Nanobody design against small ribosomal subunit protein uS8

The target is small ribosomal subunit protein uS8: MSLQDPIANFLTSIRNAQKARKKSIFSTYSKIKYEIAKILEKEGYIQNCDLKKKKFFCIKIVLKYFQKQPVIENIKRISKPGLRIYSKKKDIPKIMGGMGIVILSTSKGIMTDKKARKMNLGGEIICSIS

The starting nanobody, numbered sequentially like the target, is: QVQLVESGGGSVQAGGSLRLSCAASGKNYIIDLVGWFRQAPGKEREGVAALITDHGTTYYADSVKGRFTVSLDNAKNTVYLQMNSLKPEDTALYYCAAIARPRDDRHGDNELTYWGQGTQVTVSA

Predicted structure:
Amino acid sequence: MSLQDPIANFLTSIRNAQKARKKSIFSTYSKIKYEIAKILEKEGYIQNCDLKKKKFFCIKIVLKYFQKQPVIENIKRISKPGLRIYSKKKDIPKIMGGMGIVILSTSKGIMTDKKARKMNLGGEIICSIS
Amino acid sequence: QVQLVESGGGSVQAGGSLRLSCAASGKNYIIDLVGWFRQAPGKEREGVAALITDHGTTYYADSVKGRFTVSLDNAKNTVYLQMNSLKPEDTALYYCAAIARPRDDRHGDNELTYWGQGTQVTVSA
């Protein structure tokens, strides 16, 4: 029996859509998906995200490409419902020497590794993007 | 779980105002987003307004922007939709909706959408 992981499903949908060179995807709204999408937008990994109110609440994500290649090279789920992974503030990993990002869930919210270090916060390591 | 009860619907003349209320009840849940949807006869349900409770950020359909205002009263666990300058095309069954998760669900693994029963708004020319 597998555990439900809506975050993993969301990240996979982004990965698959970029492999298929789609312009955008829709995902059902959740707070953590929306916060991840906002970070991806702010960090330049997606073109934009927007809340859509069709028959129900959805997140529209407009994907980003450079010279016909996806801007996101790797997007990886790290902490999972069946195996949560945490980091202390001084142990937050750097992806590709700081060229990628790590998204954490901290006591002060969902944020990048850079912001978490600046705020001296550790937390649960949600995913990485490079 | 979470229950939503709408009120405040009714009939008004074009140009009039109504305030819809949506009372939320439920123990040990966090409401992450609330909003209003409407469905006119023969049409698909459409989103009207939404409020992300974390920072109070609001979203509105273009057809209602500037006329409708969504707000939340945390003390009463009640969401309001203030509808001003009503038009006949605003006639619809209005639904409150909420996205909520158990208080111990940090990541929204068990986040669900809850719907109210709807309240009718009729705007006559």
């Amino acid at each position: 029996m597998s555990l439900q992981d809506p975050i993993a499903n969301f990240l996979t949908s982004i990965r698959n859509a970029q492999k298929a060179r789609k312009k955008s995807i829709f995902s059902t709204y959740s707070k953590i998906k929306y916060e991840i999408a906002k970070i991806l937008e702010k960090e330049g990994y997606i073109q934009n995200c927007d809340l859509k109110k069709k028959k129900f609440f959805c997140i529209k994500i407009v994907l980003k490409y450079f010279q016909k290649q996806p801007v996101i090279e790797n997007i990886k789920r790290i902490s999972k419902p069946g195996l949560r992974i945490y980091s202390k503030k001084k142990d937050i990993p750097k992806i590709m020497g700081g060229m990628g990002i790590v998204i954490l869930s901290t006591s002060k919210g969902i944020m990048t590794d850079k912001k978490a270090r600046k705020m001296n916060l550790g937390g649960e390591i949600i995913c990485s993007i490079s | 779980q979470v229950q939503l009860v709408e009120s405040g619907g009714g009939s008004v003349q074009a140009g009039g105002s109504l305030r819809l209320s949506c009372a939320a009840s439920g123990k040990n849940y966090i409401i992450d987003l609330v909003g209003w949807f409407r469905q006119a006869p023969g049409k698909e349900r459409e989103g009207v307004a939404a409020l992300i409770t974390d920072h109070g950020t609001t979203y509105y359909a273009d057809s209602v922007k500037g006329r409708f205002t969504v707000s939340l009263d945390n003390a009463k666990n009640t969401v309001y939709l203030q509808m001003n300058s009503l038009k006949p095309e605003d006639t619809a069954l209005y639904y409150c909706a909420a996205i909520a998760r158990p208080r111990d669900d940090r990541h929204g693994d068990n986040e669900l959408t809850y719907w109210g029963q709807g309240t009718q708004v009729t705007v006559s020319a």

All structures and binding outcomes here are computational estimates, and none has been measured.

The first mutant swaps Tyr59→Trp in the binder's CDR2 and is predicted to bind more tightly. The tyrosine rests against target Leu51 and Lys53. Tryptophan keeps both contacts and also reaches target Lys52 and Phe57, probably because its broader ring covers more of this patch of nonpolar side chains and lysine stems. This becomes the best design so far.

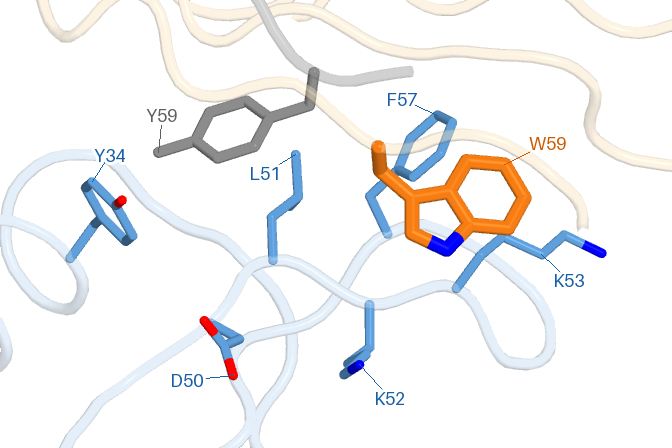
Tyr59→Trp beside target Leu51, Lys52, Lys53 and Phe57, with the old side chain gray, the new one orange and target residues blue. These views use one predicted model apiece and draw its polar contacts as dashes; the text goes by what most predictions agree on, which may be fewer bonds.

Combining Leu33→Ser in CDR1, His55→Asn in CDR2 and Thr113→Gly in CDR3 gives a mutant predicted to bind far more weakly than the best design so far. Leu33 lies against target Tyr29, Leu51 and Phe57, His55 touches target Tyr34 and hydrogen-bonds to Glu35, and Thr113 meets target Phe56. The mutant cannot be placed reliably. All three side chains shrink, which may cost packing, but no single swap can be blamed.

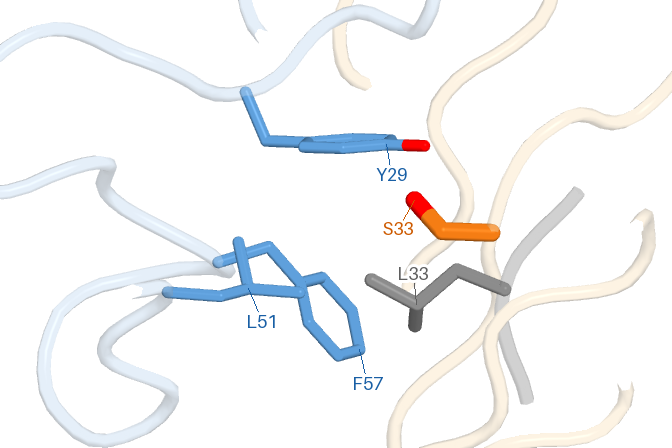
Leu33→Ser with target Tyr29, Leu51 and Phe57.

With Ile52→Tyr in CDR2, the nanobody is predicted to bind much more weakly. Isoleucine nestles among target Tyr29, Tyr34 and Leu51, while the tyrosine mutant has no dependable pose. A site that suits a compact, branched hydrocarbon may lack room for a long ring with a polar tip.

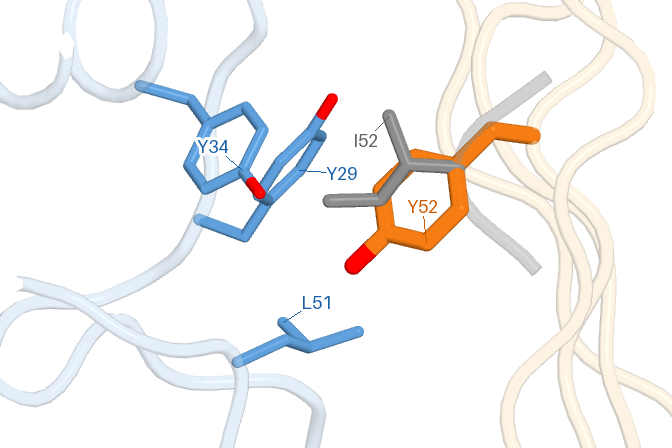
Ile52→Tyr among target Tyr29, Tyr34 and Leu51.

Thr57→Ser, also in CDR2, is predicted to bind far more weakly. Both threonine and serine hydrogen-bond to target Tyr34, so the contacts do not explain the drop. Threonine's extra methyl group might help hold the hydroxyl or the loop in position.

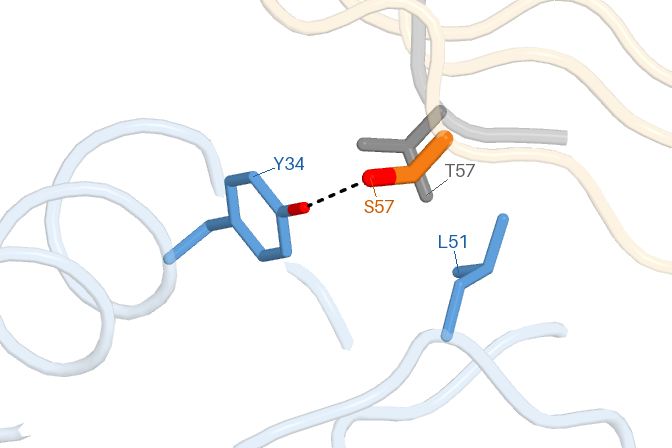
Thr57→Ser near target Tyr34 and Leu51.

The CDR3 swap Arg106→Lys leaves predicted binding about the same. Arginine only grazes target Thr106 and Ser107, and lysine only grazes target Ser105. Trading one long, positive side chain for another seems to matter little at so loose a contact. Arg106 stays.

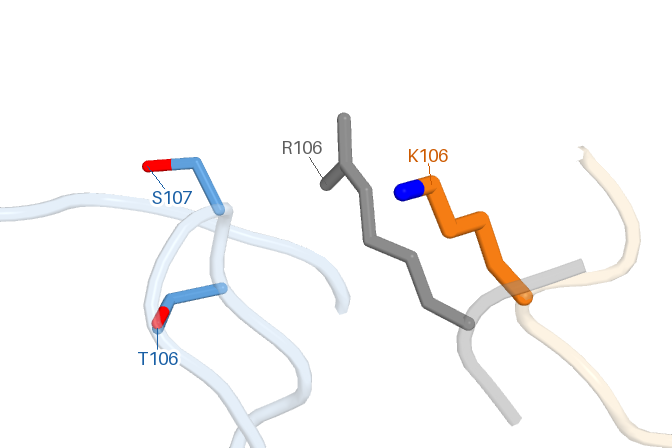
Arg106→Lys near target Thr106 and Ser107.

A mutant with Ile99→Phe in CDR3 is predicted to bind much more weakly. Isoleucine sits against the rings of target Tyr29 and Phe56, and with phenylalanine the modelled complex becomes uncertain. Both side chains are hydrophobic, so size or shape is the likelier problem: a rigid ring may not fit where the branched chain does.

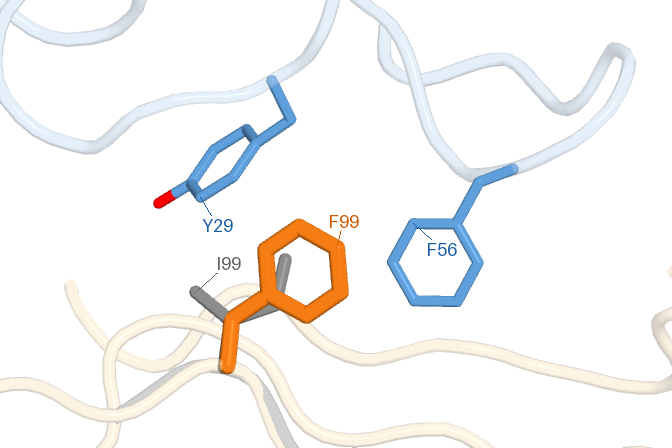
Ile99→Phe overlaid on the earlier design's pose, with target Tyr29 and Phe56.

Back in CDR2, Ile52→Arg is predicted to bind far more weakly. The isoleucine's contacts with target Tyr29, Tyr34 and Leu51 give way to a complex with no trustworthy arrangement. Arginine would bring extra length and a charge into a largely nonpolar cluster. As with tyrosine, the site appears to prefer something compact and hydrophobic.

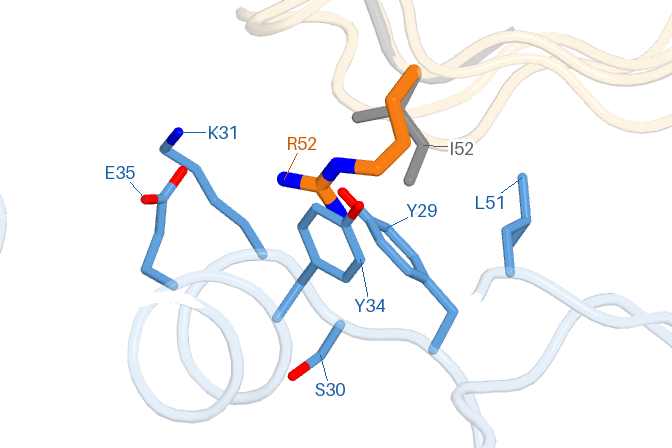
Ile52→Arg overlaid on the earlier design's pose, with target Tyr29, Lys31, Tyr34, Glu35 and Leu51.

Swapping Arg101→Val in CDR3 yields a nanobody predicted to bind much more weakly. Arginine sits close to the like charge of target Lys31, so removing it might look helpful, yet the valine mutant finds no convincing pose. The contacts do not account for this. The loop may need a long or polar residue here to keep its shape.

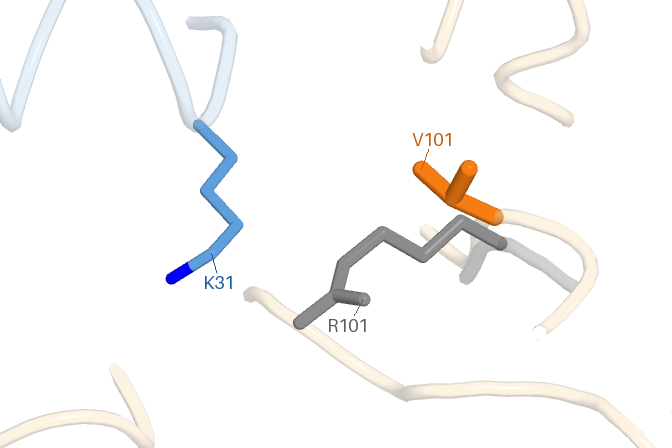
Arg101→Val overlaid on the earlier design's pose, with target Lys31.

The CDR3 mutant carrying Arg101→Leu, Asp109→Asn and Thr113→Asp is predicted to bind far more weakly. Beforehand, Arg101 is near target Lys31, Asp109 brushes target Arg84, and Thr113 leans on target Phe56. Afterward the binder's placement is unclear. Leucine resembles the valine tried at 101, and aspartate could put a charge beside an aromatic ring, but these effects cannot be separated.

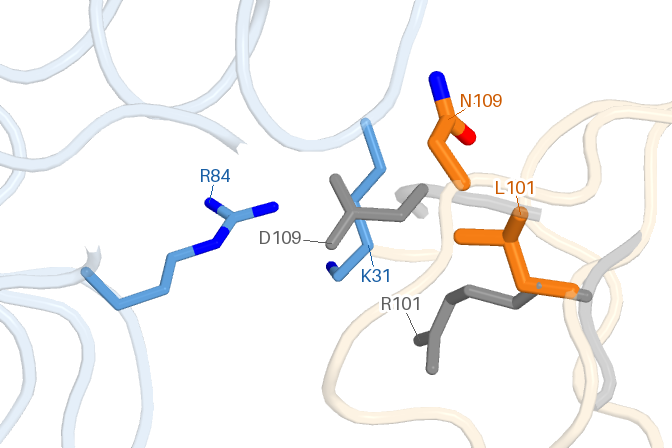
Asp109→Asn and Arg101→Leu overlaid on the earlier design's pose, with target Lys31 and Arg84.

Asp32→Glu and Gly35→Val in CDR1, together with Ile52→Tyr, are predicted to make the nanobody bind much more weakly. Asp32 contacts target Lys31, Gly35 just reaches target Phe57, and Ile52 sits among target Tyr29, Tyr34 and Leu51. No reliable pose emerges for the mutant. Ile52→Tyr has a similar effect alone, so this says little about the other two swaps.

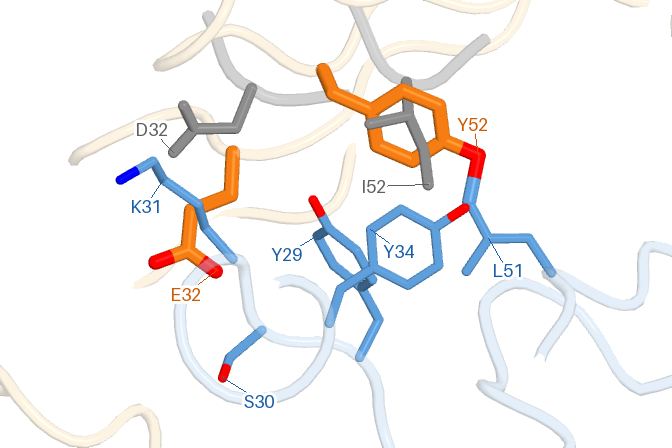
Ile52→Tyr and Asp32→Glu with target Tyr29, Lys31, Tyr34 and Leu51.

On its own, Gly35→Tyr is predicted to bind far more weakly. Glycine makes only glancing contact with target Phe57, and a ring might seem a way to extend it, but the mutant cannot be positioned with confidence. There may be no spare room between binder and target at this spot.

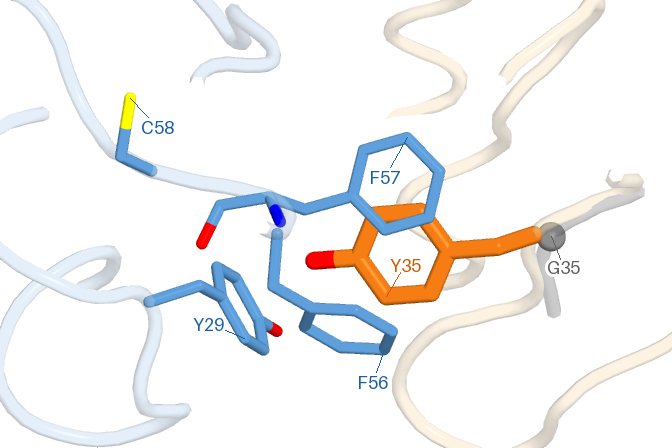
Gly35→Tyr overlaid on the earlier design's pose, with target Tyr29, Phe56, Phe57 and Cys58.

With Arg101→Pro, Arg106→Asn and Thr113→Asp in CDR3, the design is predicted to bind much more weakly. Arg101 neighbors target Lys31, Arg106 skims target Thr106 and Ser107, and Thr113 touches target Phe56. The new contacts are too uncertain to describe. Proline could distort the loop, and the swaps remove two positive charges while adding a negative one, but the cause is not isolated.

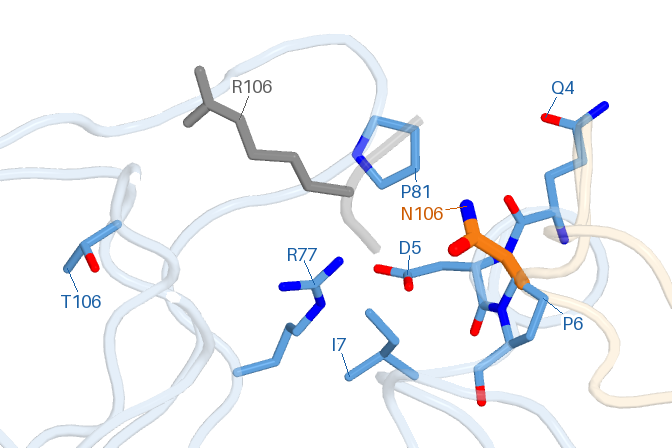
Arg106→Asn overlaid on the earlier design's pose, with target Gln4, Asp5, Arg77, Pro81 and Thr106.

The mutant combining Thr53→Ile in CDR2 with Arg101→Lys and Asp109→Gln in CDR3 is predicted to bind more tightly. Position 53 has no steady target contact in either form, and Gln109 brushes target Arg84 much as the aspartate does. Lys101 rests against target Lys31, where arginine is merely a nearby like charge.

Elsewhere, binder Asp32 gains a hydrogen bond and packing with target Tyr29, and binder His55 reaches target Lys38, while binder Phe37, Ile99 and Thr113 lose contact with target Phe56. The benefit may come from this resettling of the interface, and no one swap can take the credit. All three are carried into the best design so far.

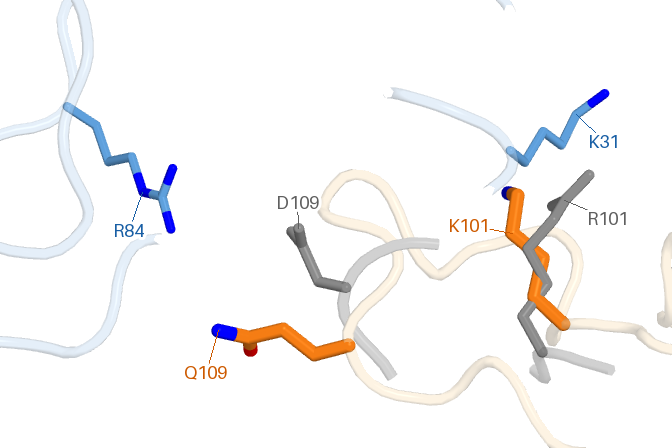
Arg101→Lys and Asp109→Gln with target Lys31 and Arg84.

His107→Gly in CDR3 is predicted to bind about as tightly as that design. Histidine hydrogen-bonds to target Arg84 and Glu124 and lies against the arginine, whereas glycine only skims target Ile32. These polar contacts seem to add little overall, perhaps because water serves those charged groups about as well. The swap is not kept.

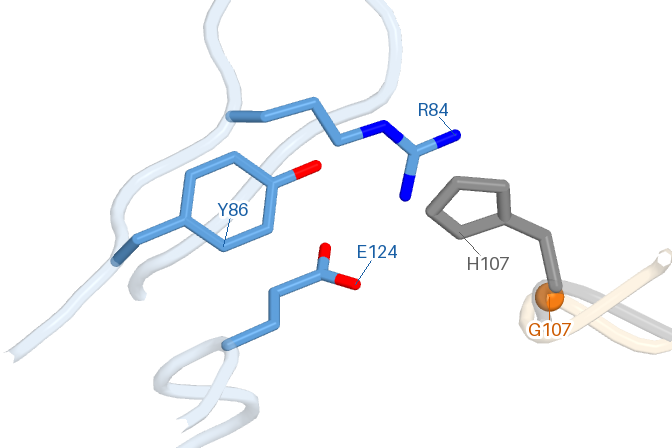
His107→Gly near target Arg84, Tyr86 and Glu124.

In CDR1, Asp32→Trp is predicted to bind far more weakly. Aspartate now hydrogen-bonds to target Tyr29 and fits against both Tyr29 and Lys31, while the tryptophan mutant has no well-defined pose. The swap removes a negative charge beside a lysine and adds a large ring, and either change could disturb the fit.

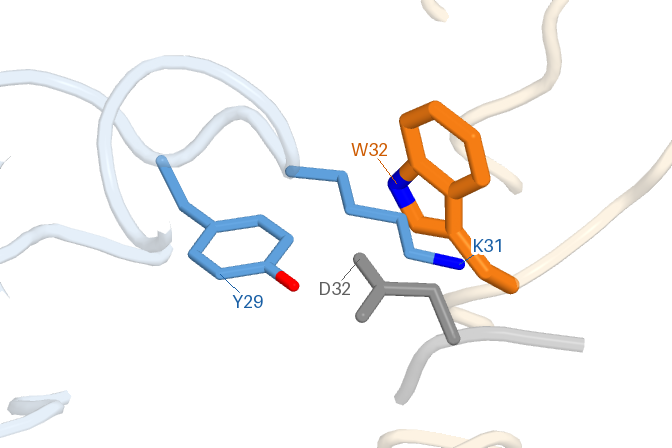
Asp32→Trp with target Tyr29 and Lys31.

At the same position, Asp32→Tyr gives a mutant predicted to bind much more weakly. Tyrosine's hydroxyl could in principle replace the hydrogen bond to target Tyr29, but the complex is again uncertain. The two aromatic swaps suggest that the space beside target Tyr29 and Lys31 suits a small acidic residue better than a ring.

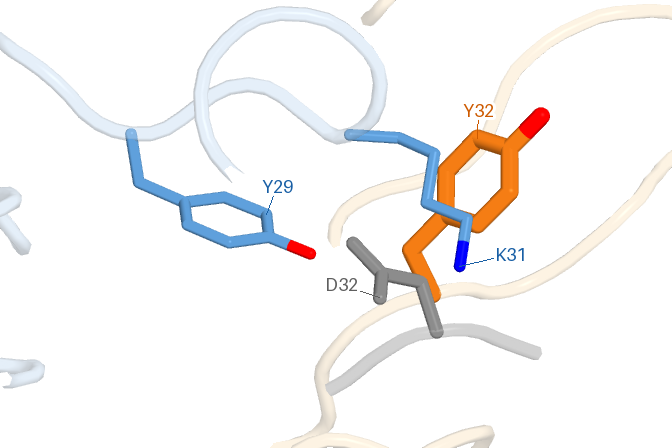
Asp32→Tyr with target Tyr29 and Lys31.

With Gly108→Tyr in CDR3, the nanobody is predicted to bind more tightly. Glycine makes no lasting target contact, but tyrosine lies against target Lys31, Ile32 and Ile110, apparently covering unused nonpolar surface. Binder Arg106 also gains contact with target Ser107. In exchange, binder Lys101 no longer rests on target Lys31, and binder His107 loses its hydrogen bond to target Arg84. The swap joins the best design so far.

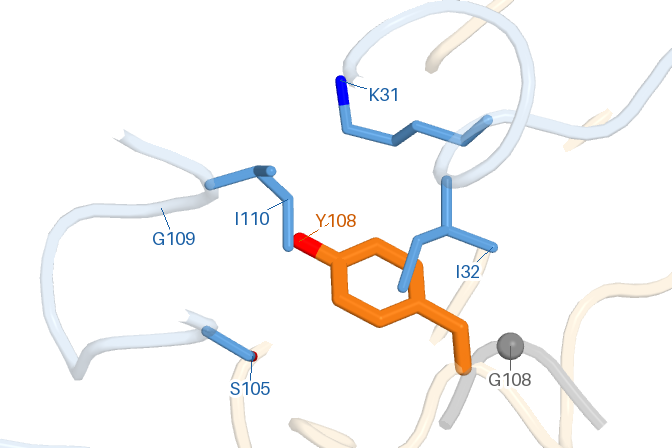
Gly108→Tyr with target Lys31, Ile32, Ser105, Gly109 and Ile110.

The CDR2 mutant Ile52→Asn is predicted to bind far more weakly. Isoleucine fits against target Tyr29, Tyr34 and Leu51, whereas asparagine only grazes the two tyrosines, and the binder shifts. Binder Asp32 gains a salt bridge to target Lys31 and binder Phe37 meets target Lys53 and Lys55, but binder Ala50 and His55 lose their packing against target Phe57 and Glu35, respectively. Asparagine is close to isoleucine in size, which suggests that this site needs hydrophobic character as well as fit. Ile52 stays.

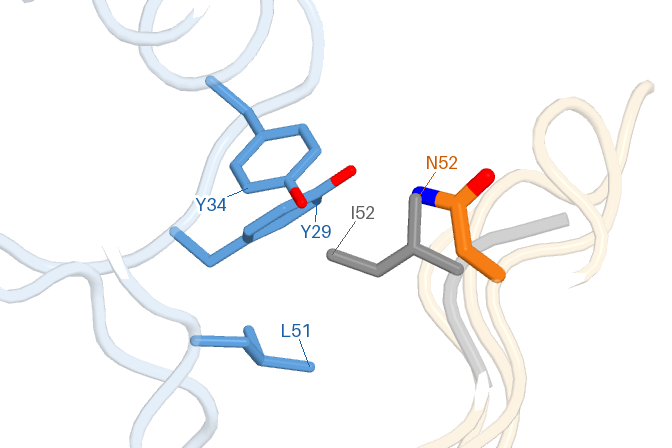
Ile52→Asn among target Tyr29, Tyr34 and Leu51.

The best design overall carries Thr53→Ile, Tyr59→Trp, Arg101→Lys, Gly108→Tyr and Asp109→Gln. Its interface is modelled with confidence, and it is predicted to bind far more tightly than the starting nanobody.

Its sequence is: QVQLVESGGGSVQAGGSLRLSCAASGKNYIIDLVGWFRQAPGKEREGVAALIIDHGTTWYADSVKGRFTVSLDNAKNTVYLQMNSLKPEDTALYYCAAIAKPRDDRHYQNELTYWGQGTQVTVSA

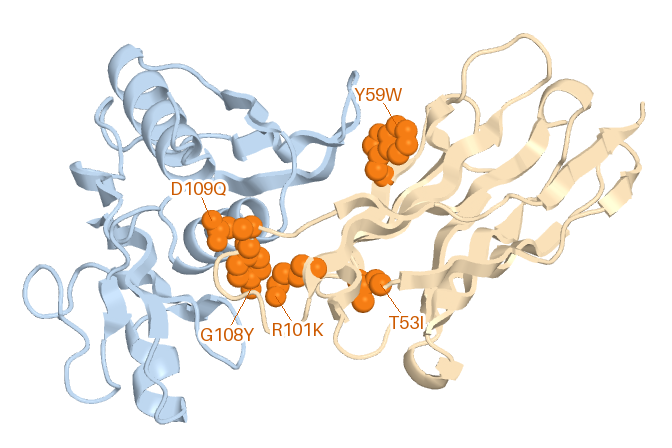
The whole final complex, with the target pale blue, the binder pale orange and the side chains that differ from the start as orange spheres.

The predictions favor a binder that covers target Tyr29, Tyr34, Leu51 and Phe57 with compact hydrophobic side chains, here Leu33, Ala50, Ile52 and Ile99, supported by Phe37. Large aromatic residues help at two binder positions: Trp59 spreads over target Leu51, Lys52, Lys53 and Phe57, and Tyr108 covers target Lys31, Ile32 and Ile110. Around these, the favored binder has a small acidic Asp32 beside target Tyr29 and Lys31, and threonine rather than serine at 57 against target Tyr34. Binder Asp54 and Glu111 make polar contacts with target Lys31, as binder His55 does with target Glu35, though none of these three is tested alone.

The predictions disfavor aromatic rings at binder positions 32, 35, 52 and 99, and polar or charged residues at 52. Position 101 appears to suit a long, positive side chain despite the nearby target lysine. Lysine at 106 and glycine at 107 make little predicted difference, so that stretch of CDR3 looks more forgiving than the hydrophobic center of the interface.